Mutating a minibinder against a YCII-related protein

The target is a YCII-related domain-containing protein from Novosphingobium sp. AAP83, or possibly one domain of it.

Target sequence: MPPDLYVVIAENSAQAPQFLQSLGKAHSEHLAAGAEGVAIVQGGPYLDAEGAIGGGLLIFKSDSEAKVRQFMEQDPYFLAGAVVSLTIYPWRCLRGHPLGHEDMTLASRPQ

Starting binder sequence: SKELSEEQVVTIKSLMALRLNEAGNKKDITFAPEVFDAFADYVIQKFSNGELEFSEESAAKLVEAVVDVYVEIMEKLRKKAEGGEGGAANN

In silico complex, binder last:
Amino acid sequence: MPPDLYVVIAENSAQAPQFLQSLGKAHSEHLAAGAEGVAIVQGGPYLDAEGAIGGGLLIFKSDSEAKVRQFMEQDPYFLAGAVVSLTIYPWRCLRGHPLGHEDMTLASRPQ
Amino acid sequence: SKELSEEQVVTIKSLMALRLNEAGNKKDITFAPEVFDAFADYVIQKFSNGELEFSEESAAKLVEAVVDVYVEIMEKLRKKAEGGEGGAANN
Repeated sequence: MPPDLYVVIAENSAQAPQFLQSLGKAHSEHLAAGAEGVAIVQGGPYLDAEGAIGGGLLIFKSDSEAKVRQFMEQDPYFLAGAVVSLTIYPWRCLRGHPLGHEDMTLASRPQ
Repeated sequence: SKELSEEQVVTIKSLMALRLNEAGNKKDITFAPEVFDAFADYVIQKFSNGELEFSEESAAKLVEAVVDVYVEIMEKLRKKAEGGEGGAANN
């Protein structure tokens, strides 16, 4: 059976903070829109040891790693050089459920 | 020539990323990272060489023009790859 979920770790480059204000809305809109065979399930920033944003952790519904990679490479952040690496694995949700807008009690904190 | 400020470079790169993303979505085209780098550098050089005076408006216009020309080229190449004009050469 092909996998239907993928986890993505998108590591920020040193240039990422320069683009947050100018590209943040377009980045969010790109992720929300998806593409054929790629839909975001969950996403948010992960933090480094100092508590600063190190990059993004994203979960996608898709049957193709290649589609997920292509989708991420078209992200305005990625195009502008704000992402230094994309690590993508097929993923299975064994525990918990991805949070959505309706489950925002924990997510009311910044992701 | 005059070096652009960091803010001016970020403005150009942001405009380029936005226009490439928009064009890619509308035309179903995937742009390689080297396309962004080459096009952003081209636009930066036009302003730093003094060929155009920098403003947010002039940067937006030049970025749009560069992306529009490239999209036309990419659409032509995709039509050939789909076997339109190039079908006889593949047989």

All structures and effects on binding described here are computed estimates, untested by experiment.

The first mutant combines S14R and N21F in helix 1 of the binder. In the starting design, our initial incumbent, S14 hydrogen-bonds to target S22 and touches L23, while N21 rests on target P76 and hydrogen-bonds to H30 and the Q74 backbone. The predicted outcome is a large loss of binding. No reliable bound arrangement emerges. Both mutations put bulk where a small polar group fitted, so either could be responsible.

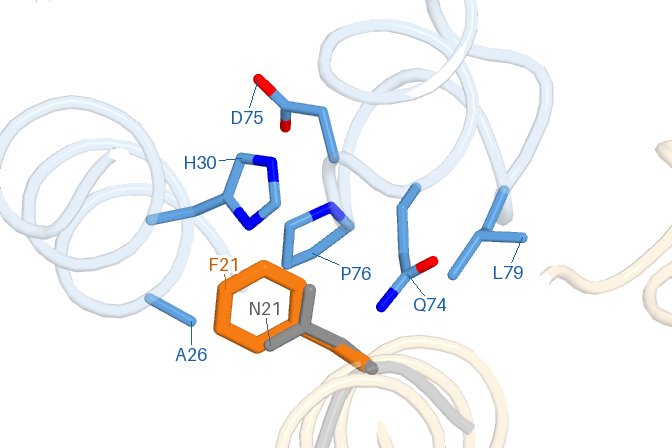
N21F overlaid on the incumbent's pose, with the old side chain gray, the new one orange, and target residues including H30, Q74 and P76 blue. Here and below, any dashes link polar atoms that lie close in one sampled model; the text follows the consensus of the predictions, so the two can differ.

Next come T30I, in the binder's loop, and F36L, in helix 2. T30 touches and hydrogen-bonds to target Q70, and F36 lies against target L79 and A80. The model reports severely impaired binding. It cannot place this mutant with confidence, perhaps because a hydrogen bond is gone, or because leucine covers the nonpolar patch less fully than a ring.

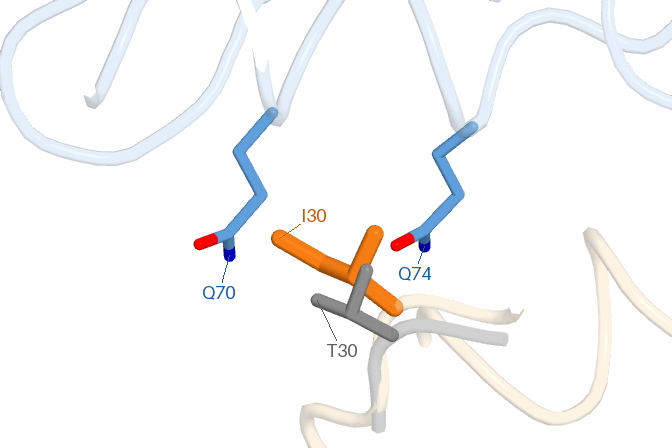
T30I overlaid on the incumbent's pose, beside target Q70 and Q74.

T30I is now paired with G24Y in helix 1. The threonine bonds to target Q70, whereas the glycine has no consistent partner. This mutant's predicted affinity rises far above the incumbent's, and both mutations are carried forward. Y24 lies against target H30 and Q74, and I30 against target Q70 and Q74. Together they plausibly bury more surface, since even polar residues offer faces for packing. The result also casts suspicion on F36L in the previous mutant.

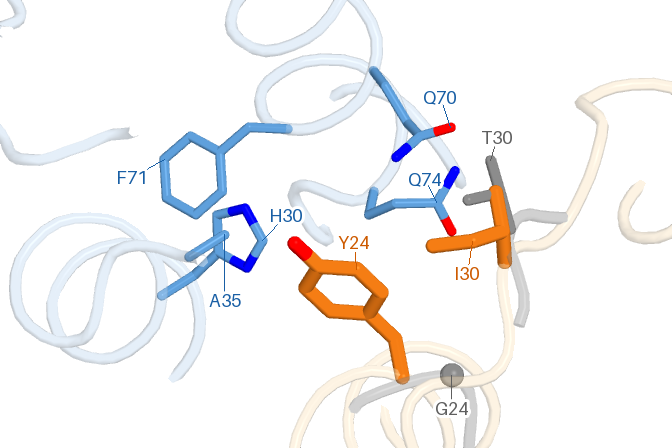
G24Y and T30I with target H30, A35, Q70, F71 and Q74.

L20S changes a helix 1 residue that grazes target L79, and the accompanying I30T removes the isoleucine from target Q70 and Q74. Should this pair be adopted, the target is expected to be held far more weakly. The modelled placement becomes uncertain. Both mutations exchange hydrocarbon for a hydroxyl, so lost nonpolar surface is a reasonable explanation.

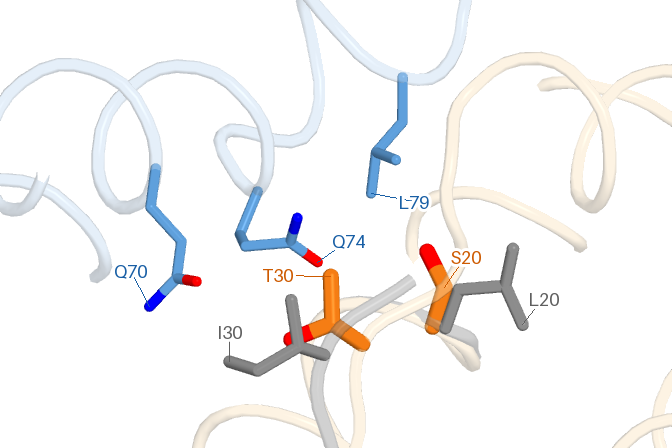
L20S and I30T overlaid on the incumbent's pose, near target Q70, Q74 and L79.

V10K alters a helix 1 valine that sits against target Q18 and F19. The computed outcome is a steep loss of binding. No dependable complex is found, probably because a charged amine is costly to bury against the ring of target F19.

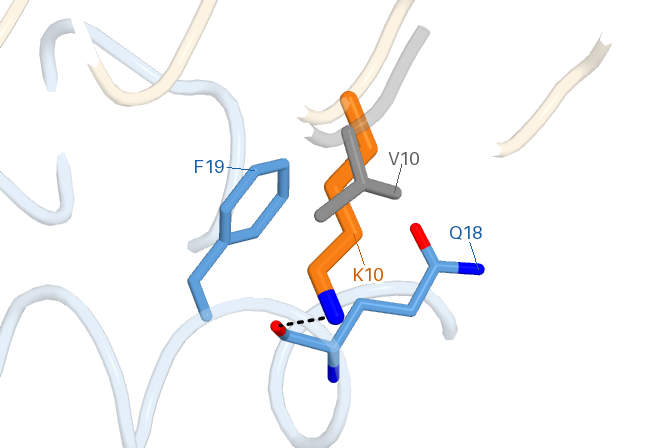
V10K beside target Q18 and F19.

L18T and Y24Q both fall in helix 1, where L18 meets target L23 and Y24 covers target H30 and Q74. Modelling indicates greatly impaired binding. With no trustworthy pose to inspect, we can only infer that shrinking the leucine, removing the aromatic ring, or both leaves too little packing.

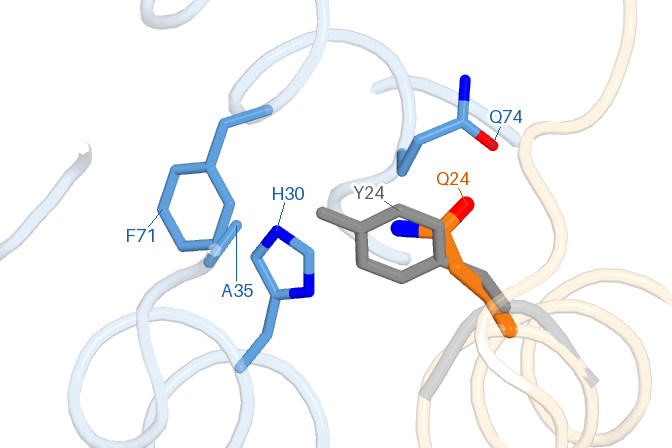
Y24Q overlaid on the incumbent's pose, with target H30, A35, F71 and Q74.

F31V changes a loop residue whose backbone hydrogen-bonds to target Q74. The mutant's predicted affinity climbs above the incumbent's, and it becomes the new incumbent. V31 keeps the backbone bond and adds contact with target L79. A compact, branched side chain seems to fit beside that leucine better than a ring does.

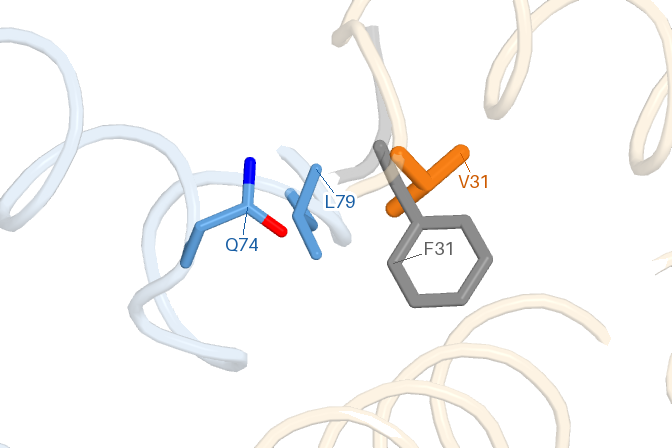
F31V with target Q74 and L79.

V31Y then replaces that valine, with its bond to target Q74 and its contact with L79. With tyrosine here, the target is predicted to be held much more weakly. Y31 preserves both interactions, but the binder's neighboring I30 loses contact with target Q74. The ring may disturb the loop, consistent with valine also outperforming phenylalanine.

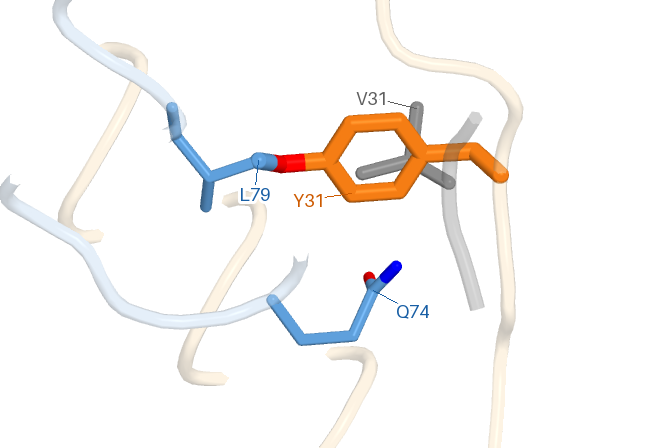
V31Y with target Q74 and L79.

L20F and N25K alter two helix 1 residues that have no persistent target contact in the present incumbent. The predicted outcome is a gain in binding, and both are kept. F20 brushes target L79, and K25 just reaches target E29. Extra nonpolar surface or attraction between opposite charges could help, but such marginal contacts do not settle the cause.

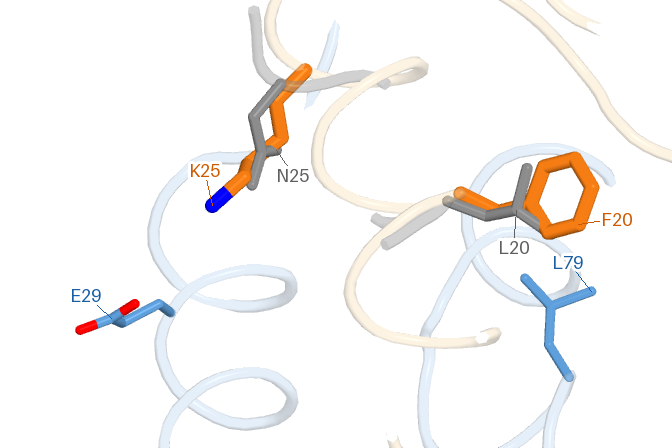
L20F and N25K with target E29 and L79.

The next mutant carries L18F and N21E. L18 touches target L23, and N21 sits on target P76 while bonding to H30 and the Q74 backbone. The model reports impaired binding. F18 reaches target A26 as well as L23, and binder P33 gains target L79. E21 retains target H30 and P76 but loses the backbone bond. Partly burying a carboxylate that cannot donate a hydrogen bond may be the cost, although crowding by F18 is also possible.

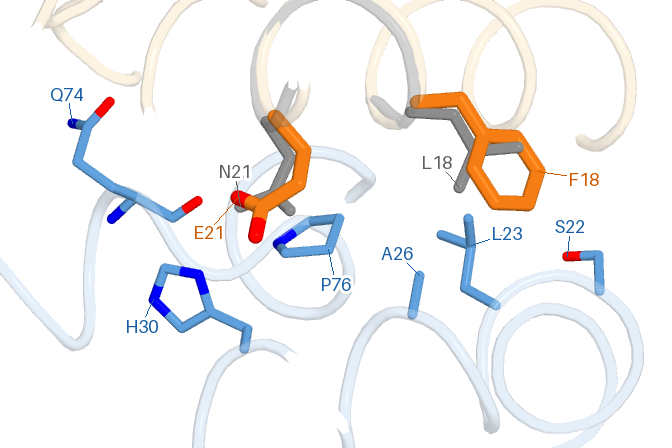
L18F and N21E with target L23, A26, H30, Q74 and P76.

P33N replaces a helix 2 proline lying against target E73 and F78. Predicted affinity stays about level with that of the incumbent, which is retained. N33 touches only target F78, suggesting that the contact with E73 contributes little.

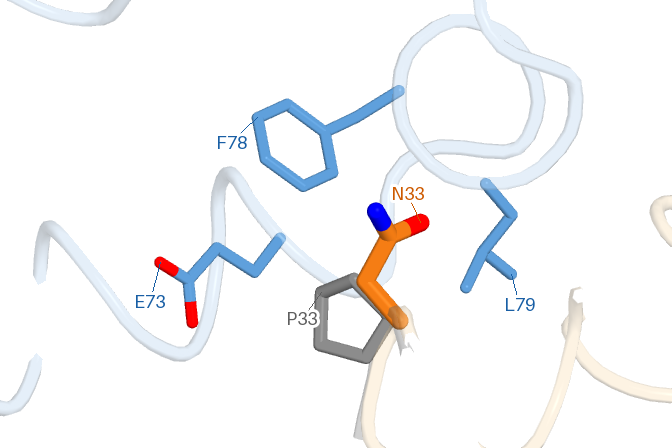
P33N with target E73, F78 and L79.

V10L and I30L introduce leucine at two sites, one facing target Q18 and F19, the other target Q70 and Q74. Should they be adopted, the target is expected to be held about as tightly, so the incumbent stands. Both leucines keep those partners, though binder E6 loses its hydrogen bond and packing with target Q18. The exact aliphatic shape appears to matter little at either site.

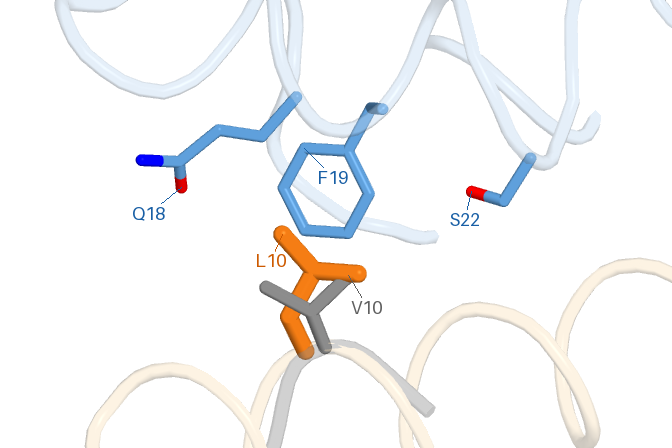
V10L with target Q18, F19 and S22.

I30L appears again, now with P33S, changing the loop's contact with target Q70 and Q74 and the proline's with target E73 and F78. The computed outcome is no real change in binding, and neither is kept. L30 meets both glutamines, while S33 only skims target F78. This is further evidence that position 33 bears little of the load.

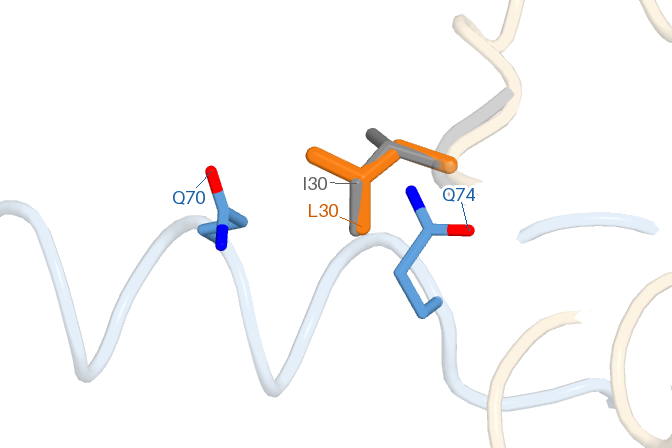
I30L with target Q70 and Q74.

Y24T, made alone, replaces the ring that covers target H30 and Q74. Modelling points to weaker binding. T24 scarcely reaches target Q74, and binder N21 loses its hydrogen bonds to target H30 and Q74. Farther off, binder E6 gains a bond to target Q15 and stops packing against Q18. Threonine is probably too short to cover the surface that tyrosine does.

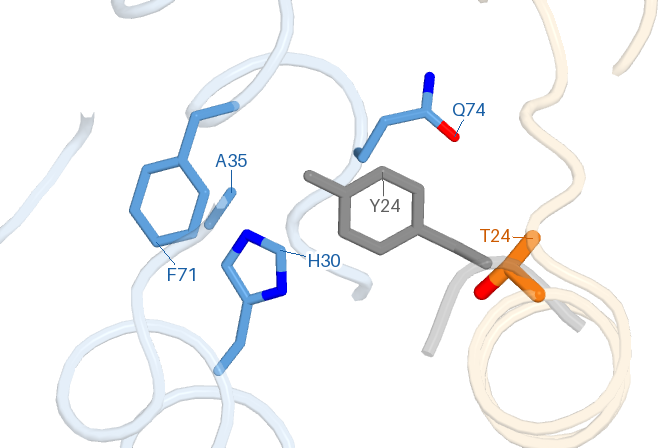
Y24T with target H30, A35, F71 and Q74.

V10M lengthens the helix 1 side chain that rests on target Q18 and F19. The mutant's predicted affinity is about equal to the incumbent's, so valine remains. M10 keeps both partners and also reaches target Q15. Meanwhile, binder E6 trades its contacts with target Q18 for a hydrogen bond to Q15, and binder A17 parts from target L23. These gains and losses may cancel. Methionine is nearly as long as lysine, which suggests that charge, more than length, is the trouble with V10K.

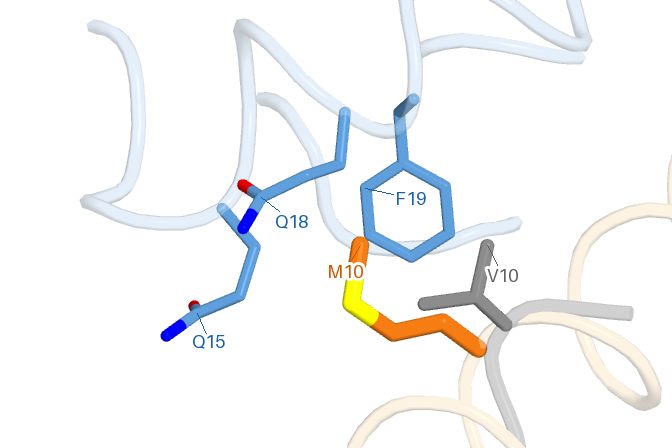
V10M with target Q15, Q18 and F19.

Y24R and I30L change two residues that lie against target Q74 and also touch target H30 and Q70, respectively. With both in place, the target is expected to be held about equally tightly, and the incumbent stays. R24 hydrogen-bonds to target H30 and lies along Q74, while L30 keeps the isoleucine's partners. Binder E6 shifts its packing from target Q18 to Q15, where it also bonds, and binder P33 gains target L79. Binder N21 loses its hydrogen bonds, as it does with Y24T, so the long arginine may be compensating in a way threonine cannot.

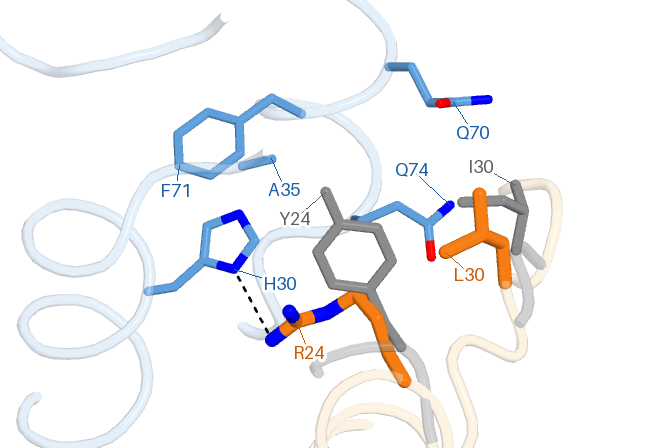
Y24R and I30L with target H30, A35, Q70, F71 and Q74.

N21Q extends the asparagine that rests on target P76 and bonds to H30 and the Q74 backbone, while F36Y adds a hydroxyl to the ring over target L79 and A80. The predicted outcome is essentially unchanged binding, and neither mutation is carried forward. Q21 gives up both original hydrogen bonds but makes one to the backbone of target A26, and it lies against A26 and P76. Y36 covers the same target residues as the phenylalanine. A neutral amide at position 21 can apparently find another partner, and the aromatic ring at position 36 seems to serve with or without a hydroxyl.

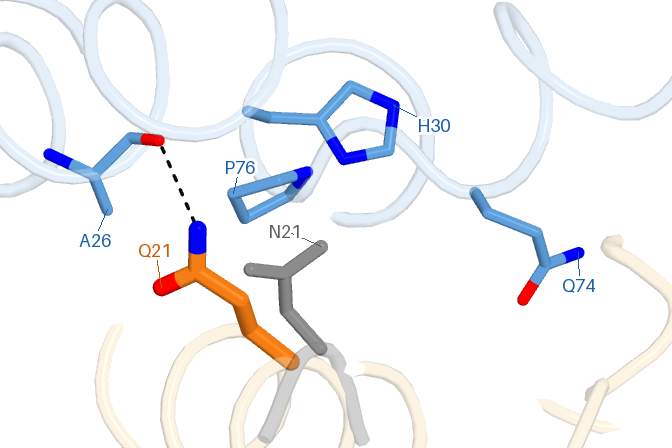
N21Q with target A26, H30, Q74 and P76.

V10I enlarges the valine facing target Q18 and F19, and E64D shortens a helix 3 residue with no lasting target contact. The model reports virtually unaltered binding, leaving the incumbent in place. I10 meets the same two target residues, D64 still has no regular partner, and binder E6 loses its hydrogen bond and packing with target Q18. As in the leucine and methionine mutants, a nonpolar side chain at position 10 appears sufficient, and the E6 contacts with target Q18 look dispensable.

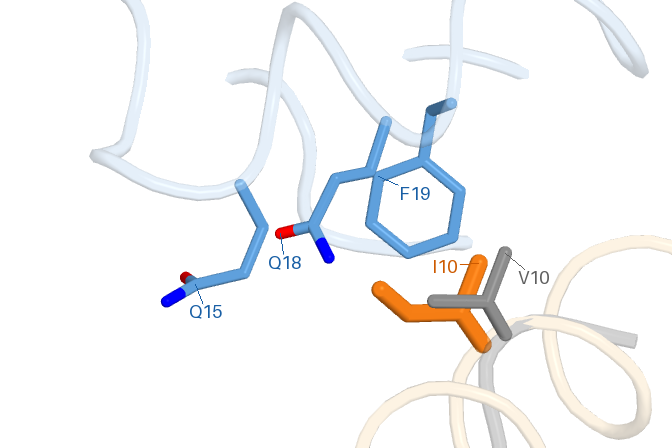
V10I with target Q15, Q18 and F19.

The best design of the series is therefore the incumbent carrying L20F, G24Y, N25K, T30I and F31V. It is predicted to bind far better than the starting design, and its interface is modelled with confidence.

Final binder sequence: SKELSEEQVVTIKSLMALRFNEAYKKKDIIVAPEVFDAFADYVIQKFSNGELEFSEESAAKLVEAVVDVYVEIMEKLRKKAEGGEGGAANN

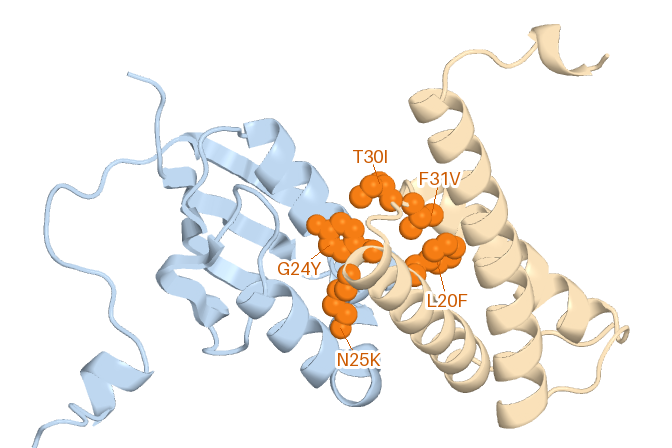
The whole final complex, with the target pale blue, the binder pale orange, and the side chains that differ from the start shown as orange spheres.

The predictions favor a binder that lays helix 1 across the target's helices, with support from the following loop and helix 2. Position 10 needs a nonpolar side chain against target F19, and valine, leucine, isoleucine and methionine all serve. Position 21 does best with a neutral amide beside target P76. Position 24 favors a large side chain with a flat group that can reach both target H30 and Q74, either tyrosine or, as tested alongside I30L, arginine. Binder S14 and L18, which meet target L23, are worth retaining, although each is varied only together with another mutation.

In the loop, the predictions favor isoleucine or leucine at position 30, against target Q70 and Q74, and a compact valine at position 31, where the backbone bonds to target Q74. An aromatic ring at position 36 suits target L79 and A80. Binder F20 and K25 help as a pair at the margin of the interface, whereas position 33 accepts small polar replacements. The clearest things to avoid are lysine at position 10, a ring at position 31 and a short side chain at position 24. Paired mutants also argue, less directly, against arginine at 14, threonine or phenylalanine at 18, serine at 20, phenylalanine or glutamate at 21, threonine at 30 and leucine at 36.